We start with a minibinder of 87 residues, whose beta strands lie across a helix and nearby loops of its target, a Streptomycetaceae protein of the lipocalin / cytosolic fatty-acid binding protein family. Every complex here is a computed model, and every binding outcome is a prediction drawn from those models, not a measurement.

The target, possibly one domain of the full protein: MASVVGRYEMTSSDDNYDAYLKAIDVGMIQRNLAGKAKPTEEISENGGRYTLKTLTALKNTEINFVLGEEFDEETFDNRKIRSTVTRDGAKLVHVQKYGENEALIVRTFTDTSMEVTYSAQDVISARTFRRI

The starting binder: MSREELMKRVGKKAAREFIRRVLGEDLEVEVKKVESENSSAYLVIVEVPGYELHAAIESKEEYYRVTAYLFGPPNTVIKGEVLVKKQ

Computed backbone of the complex, before any changes:
């Protein structure tokens, strides 16, 4: 089973990322900035507590969680939501609750990569990261 | 003129001013795209040799406040503000 701990830099993003962000009500300016971002993600774990950092030239964000335990998340567009992250084999499954809407972010890990799918409503987008 | 054409002009003016301020050059600029979510917020994307500038335009009573993001290789951004006086 591949470790989730590590550093990952984005290598590709499909044509649906803007549509995904729109489906979770991210405003035009923030969608534009997010679309230009070239993120690095860093995941660490200590004693069952995980830290996931998303680092870009424009903005850094960080979430801290315990698997299966709901937590308060501040999104990159500064909304405060309730989130849960669980692990399913080589996947981290992140559910974000935006009022009555939900977003699903599935991170799938191999020895060399992290593939991320973003889903909201009927929109699905994918990004690929390589382990560095 | 249309709101879109007005925003193109505001965006180009702000872009030229910001580029001169940051790069010290009077470069040719070309509007690539104009987007809007409502009547008071516009995004103008401007092509510049070696760079791409995104102008977030907010309409104020006597001026447009333009937040400029100048993107350059390899992964750099320079942010600034330009005020464009209303006619």
């Amino acid at each position: 089973m591949a470790s989730v701990v590590g550093r990952y830099e984005m290598t590709s993003s499909d044509d649906n990322y803007d549509a995904y962000l729109k489906a979770i009500d991210v405003g035009m300016i923030q969608r534009n900035l997010a679309g230009k971002a070239k993120p690095t993600e860093e995941i660490s774990e200590n004693g069952g507590r995980y830290t996931l950092k998303t680092l870009t030239a424009l903005k850094n964000t960080e979430i801290n969680f315990v698997l299966g335990e709901e937590f308060d998340e501040e999104t990159f567009d500064n909304r405060k939501i309730r989130s849960t992250v669980t692990r399913d084999g080589a996947k981290l499954v992140h559910v974000q609750k935006y009022g009555e809407n939900e977003a699903l972010i599935v991170r799938t890990f191999t020895d060399t990569s992290m593939e991320v799918t973003y889903s909201a409503q009927d929109v699905i987008s994918a990004r690929t990261f390589r382990r560095i | 003129m249309s709101r879109e054409e007005l925003m193109k002009r505001v965006g180009k003016k702000a872009a030229r001013e910001f580029i001169r301020r940051v790069l010290g050059e009077d470069l040719e600029v070309e509007v690539k795209k104009v987007e809007s979510e409502n009547s008071s917020a516009y995004l103008v994307i401007v092509e510049v040799p070696g760079y791409e500038l995104h102008a977030a335009i907010e309409s104020k009573e006597e001026y447009y406040r333009v937040t400029a993001y100048l993107f350059g290789p390899p992964n750099t951004v320079i942010k600034g503000e330009v005020l464009v006086k209303k006619q």

At one end of the site, binder Glu37 hydrogen-bonds to the backbone of target Met28. Binder Leu43 covers target Met28, Ile29 and Asn32, while binder Ala56 and Tyr69 rest on target Ile29 and Leu33, respectively. Binder His54 hydrogen-bonds to target Asn32 and lies against target Lys36, which forms a salt bridge with binder Glu52. Finally, binder Phe71 spans that lysine and target Leu58, and binder Val77 meets target Ala57 and Leu58.

Each round makes changes to the best binder so far, which we call the parent.

Should we put lysine in place of binder Ser36 and valine in place of Glu52, predicted recognition of the target deteriorates sharply. The serine only grazes target Met28, but the glutamate pairs with target Lys36, and valine has no charge to offer. Losing that pair is a plausible cause, although the variant cannot be placed reliably.

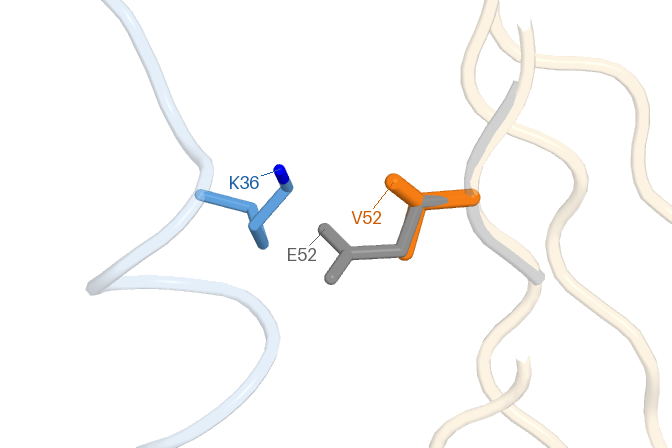
Valine in place of Glu52 near target Lys36, with the variant laid onto the parent's pose, the old side chain gray, the new one orange and the target residue blue. Only one of the repeated predictions is pictured each time, with dashes for its possible hydrogen bonds; the description keeps to bonds found in a majority of the models.

Lysine in place of His54, with leucine in place of Val77, is likely a setback. Again, no dependable pose emerges. We might suspect repulsion between the new lysine and target Lys36, or crowding by leucine at target Ala57 and Leu58.

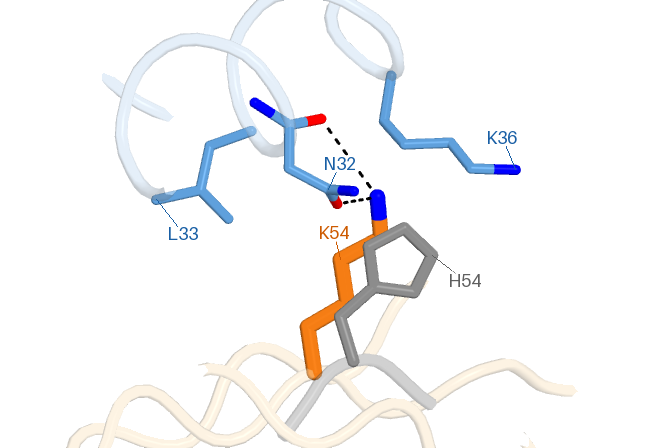
Lysine in place of His54, with target Asn32, Leu33 and Lys36.

Here's what tyrosine in place of His54 and aspartate in place of Asn75 do to this binder: they greatly raise its predicted affinity. Tyrosine gives up the hydrogen bond to target Asn32 and lays its broader ring against that residue and target Lys36. In the binder's loop, where asparagine hardly reaches target Ala57, aspartate meets target Lys38, a partner of opposite charge. Elsewhere, binder Glu35 gains a hydrogen bond to target Asn32, and binder Tyr69 reaches target Leu58. Either change may be responsible, and we carry both forward in the new parent.

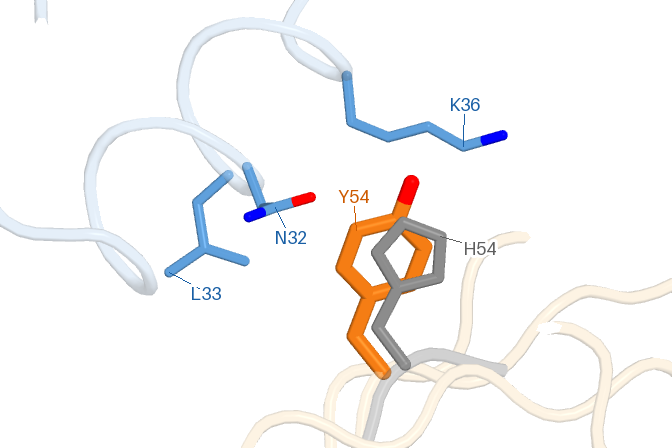
Tyrosine in place of His54, with target Asn32, Leu33 and Lys36.

When we put aspartate in place of Glu52 and tyrosine in place of Phe71, binding is expected to weaken greatly. The shorter acid keeps its salt bridge to target Lys36. The new ring also stays on that lysine but loses target Leu58, perhaps because a hydroxyl is unwelcome beside a hydrophobic side chain.

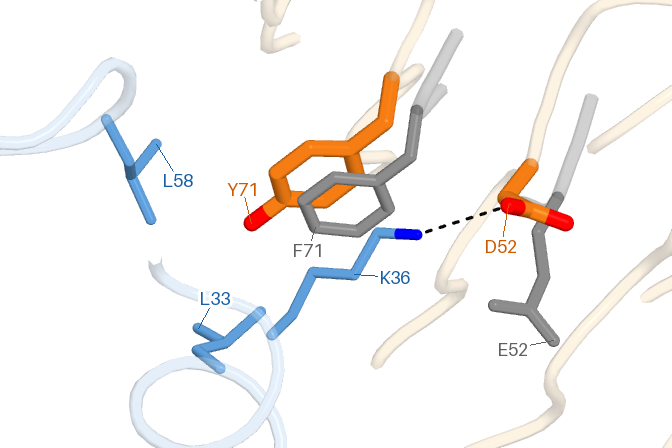
Tyrosine in place of Phe71 and aspartate in place of Glu52, with target Leu33, Lys36 and Leu58.

Should we use threonine in place of Glu37 and phenylalanine in place of Tyr54, modelled recognition becomes much poorer. In this parent, Glu37 both bonds to the backbone of target Met28 and forms a salt bridge with target Arg31. Threonine merely leans on the methionine. Phenylalanine keeps tyrosine's partners, so suspicion falls on the lost glutamate, though the missing hydroxyl could matter too.

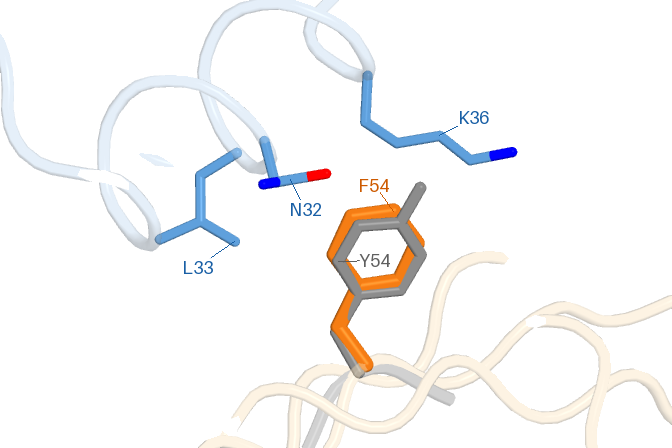
Phenylalanine in place of Tyr54, with target Asn32, Leu33 and Lys36.

Glutamine in place of Glu35, with tyrosine in place of Phe71, is likely a step backward. Glutamine stays against target Met28 but lacks glutamate's salt bridge to target Arg31 and hydrogen bond to target Asn32. Tyrosine again loses target Leu58, which suggests that a plain hydrocarbon ring suits this spot better.

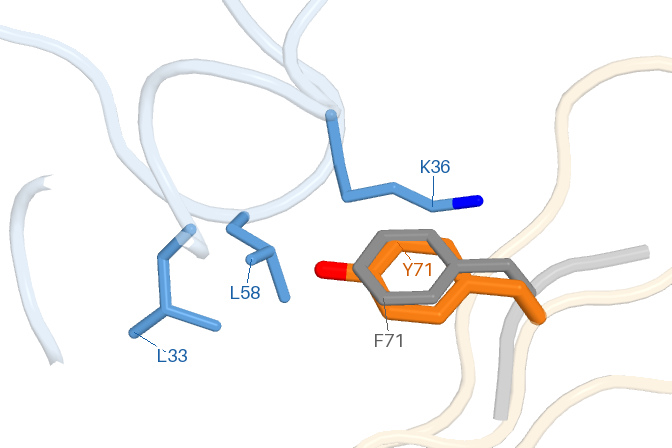
Tyrosine in place of Phe71, with target Leu33, Lys36 and Leu58.

Here's what isoleucine in place of Glu35 and tyrosine in place of Ala56 do: they lower predicted affinity. Isoleucine touches target Met28 and Asn32 but can make neither of glutamate's polar bonds. Tyrosine, like alanine, sits on target Ile29. Binder Glu37 picks up target Gly27, but binder Leu43 loses target Met28 and binder Val77 loses target Leu58, as though the bulky ring were nudging the sheet aside.

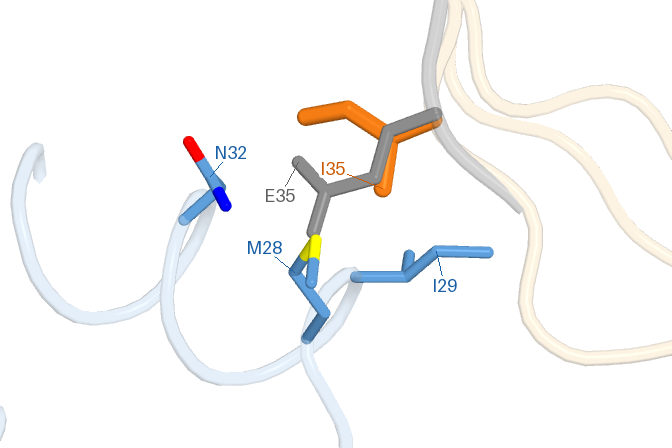
Isoleucine in place of Glu35 near target Met28, Ile29 and Asn32, with the parent laid onto the new pose.

When we put glutamine in place of Glu37 and glutamate in place of Val77, the modelled hold on the target should weaken. Glutamine bonds to the backbone of target Met28 and Ile29 but gives up the salt bridge to target Arg31. The new glutamate leaves target Leu58, touches target Ala37 and Ala57, and bonds to the backbone of target Lys38 and Ala57. Binder Tyr54 gains target Leu33, while binder Glu35 loses its bond to target Asn32 and binder Ala56 leaves target Ile29. Apparently the new hydrogen bonds do not repay those losses.

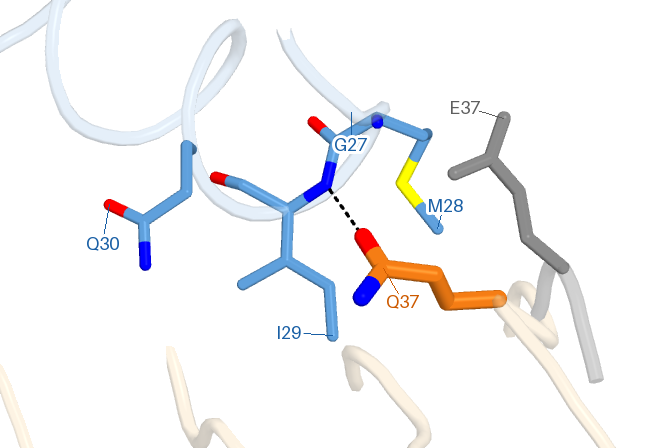
Glutamine in place of Glu37 near target Gly27, Met28, Ile29 and Gln30, with the parent laid onto the new pose.

Should we try isoleucine in place of Glu37 and leucine in place of Asp75, predicted recognition falls steeply. There is no trustworthy pose to inspect, but both changes remove an acid near a positive target residue, Arg31 in one case and Lys38 in the other.

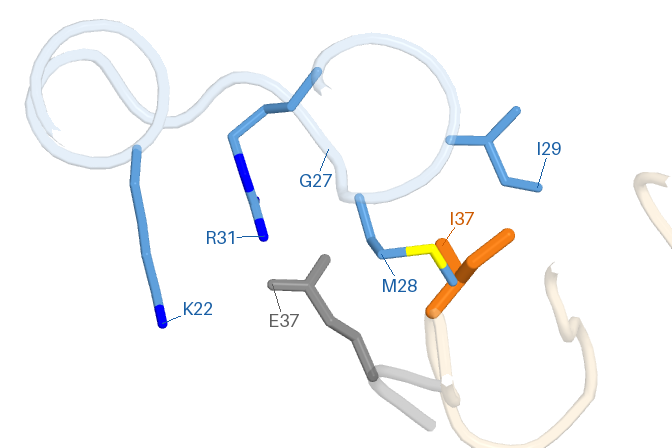
Isoleucine in place of Glu37 near target Gly27, Met28, Ile29 and Arg31, with the variant laid onto the parent's pose.

Arginine in place of Tyr42, with serine in place of Asp75, is likely a major setback. Arginine, like the tyrosine before it, only brushes target Met28 and Ile29. Serine lets go of target Lys38 and scarcely reaches target Ala57. That points toward the aspartate as useful, although tyrosine could be supporting the binder's own strand.

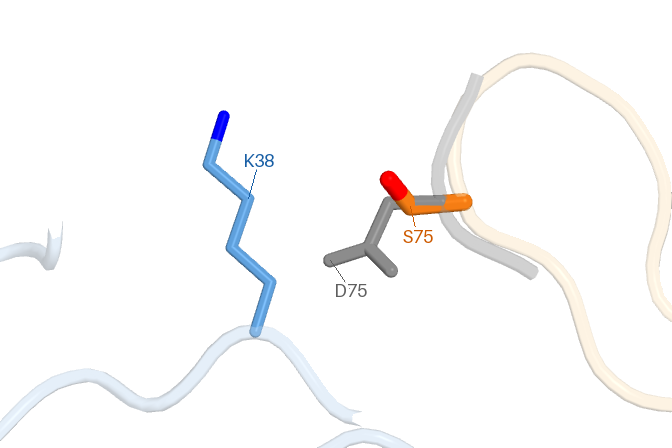
Serine in place of Asp75, with target Lys38.

Here's what methionine in place of Leu43 and glutamine in place of Tyr54 do: they sharply lower computed affinity. Methionine keeps leucine's partners and adds target Ile29. Glutamine bonds to the backbone of target Asn32 but no longer covers target Lys36. Binder Glu52 now leans on that lysine, and binder Phe71 on target Leu33, yet the lost ring may count for more than these gains.

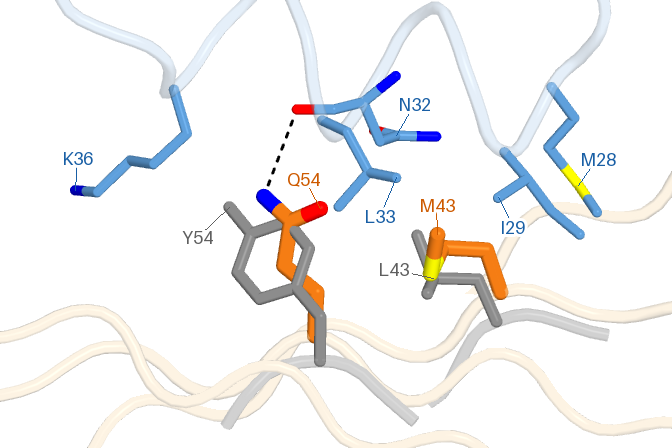
Methionine in place of Leu43 and glutamine in place of Tyr54, with target Met28, Ile29, Asn32, Leu33 and Lys36.

When we put leucine in place of Glu37 and tyrosine in place of Leu43, binding is predicted to become far weaker. The model settles on no clear arrangement. From chemistry alone, leucine cannot replace glutamate's polar bonds, and tyrosine may be too large for the space against target Met28 and Asn32.

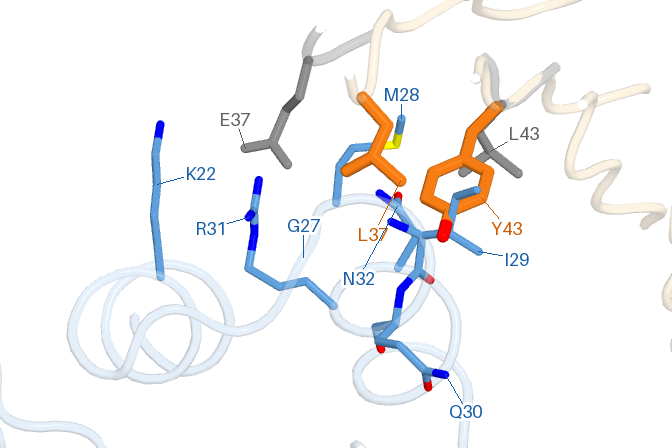
Tyrosine in place of Leu43 and leucine in place of Glu37 near target Met28, Ile29, Arg31 and Asn32, with the variant laid onto the parent's pose.

Should we use serine in place of Leu43 and glutamine in place of Tyr54, recognition is expected to deteriorate badly. The pose is uncertain here too. Smaller, polar side chains replace two that cover the target helix, so the middle of the interface probably loses much of its packing.

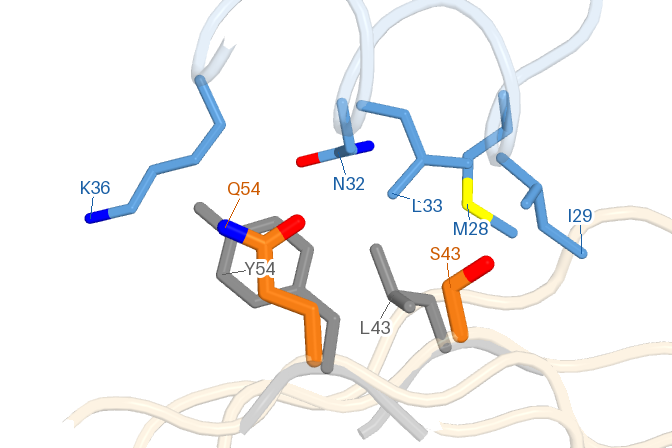
Glutamine in place of Tyr54 and serine in place of Leu43 near target Met28, Asn32 and Lys36, with the variant laid onto the parent's pose.

Aspartate in place of Leu43, with asparagine in place of Asp75, is likely a severe setback. Without a reliable pose we can only infer why. A charge against target Met28 would be costly to bury, and returning to asparagine removes the negative partner of target Lys38.

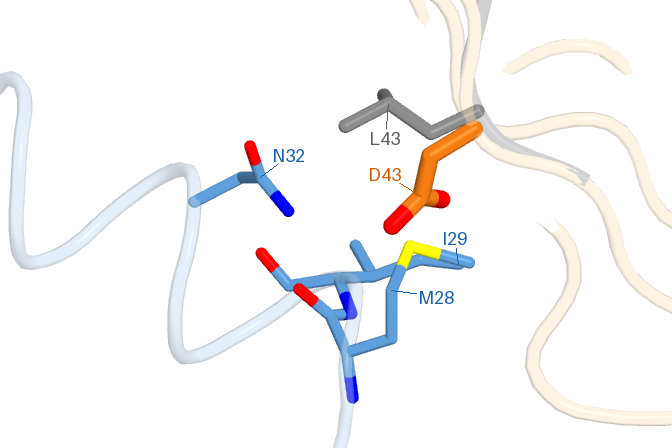
Aspartate in place of Leu43 near target Met28, Ile29 and Asn32, with the variant laid onto the parent's pose.

Here's what aspartate in place of Glu37 and leucine in place of Tyr69 do: they greatly reduce predicted affinity. Aspartate still touches target Met28 but seems too short for the backbone bond or the salt bridge to target Arg31. Leucine only skims target Leu33 and Leu58, where tyrosine rests on both. Binder Lys33 gains a hydrogen bond to target Asn32, but binder Ala56 slips off target Ile29.

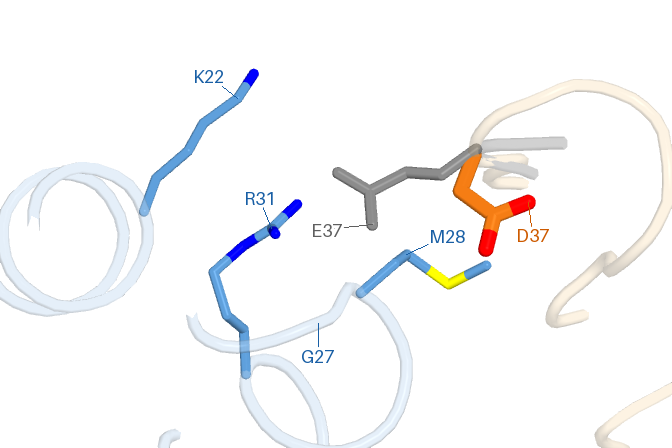
Aspartate in place of Glu37, with target Lys22, Gly27, Met28 and Arg31.

When we put isoleucine in place of Val46 and valine in place of Ala56, modelled binding should strengthen. Binder position 46 makes no lasting contact with the target either way. Valine stays on target Ile29, offering more hydrophobic surface than alanine and a branched shape that suits a strand. Binder Glu37 shifts its packing from target Met28 to Gly27 and Ile29, and adds a bond to the latter's backbone, while binder Glu35 loses its bond to target Asn32. A snugger fit around target Ile29 may explain the gain, though the new isoleucine could help indirectly. We keep both changes.

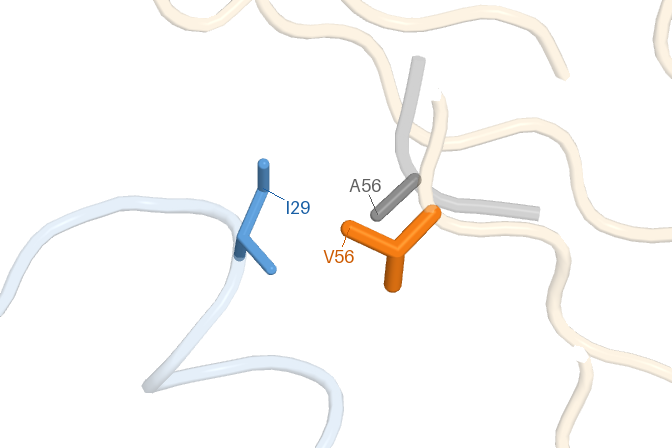
Valine in place of Ala56, with target Ile29.

That gives us the best design overall. It carries Ile46, Tyr54, Val56 and Asp75, has a confidently modelled interface, and is predicted to bind far better than the start.

The final binder: MSREELMKRVGKKAAREFIRRVLGEDLEVEVKKVESENSSAYLVIIEVPGYELYAVIESKEEYYRVTAYLFGPPDTVIKGEVLVKKQ

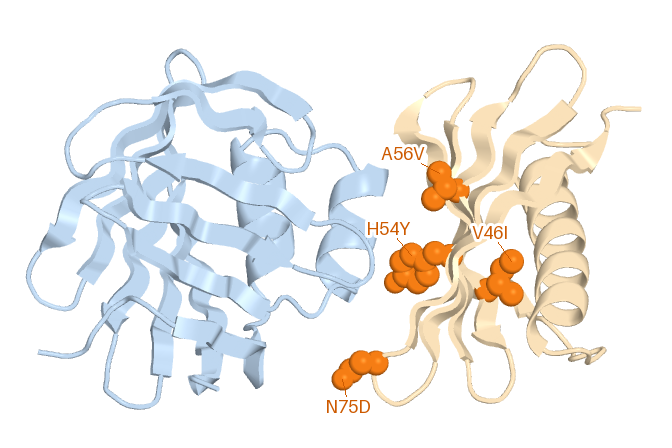
The whole final complex, with the target pale blue, the binder pale orange and the side chains that differ from the start as orange spheres.

So what does this target want? Our changes come in pairs, so each single preference is an inference. Across the middle, the predictions favor hydrophobic side chains of fitted size: binder Leu43 on target Met28 and Asn32, and binder Val56 on target Ile29. They favor aromatic rings alongside, with binder Tyr54 over target Asn32 and Lys36, binder Tyr69 over target Leu33 and Leu58, and binder Phe71 between target Lys36 and Leu58. Binder Val77 completes the cover at target Ala57 and Leu58.

Around that patch, the predictions favor acids: binder Glu37, long enough to reach the backbone of target Met28 and Ile29, binder Glu35 nearby, and binder Glu52 and Asp75 in salt bridges with target Lys36 and Lys38, respectively. They disfavor neutralizing or shortening those acids, putting small polar residues at binder position 43, giving up the rings at 54 and 69, placing a bulky ring at 56, or uncovering target Leu58.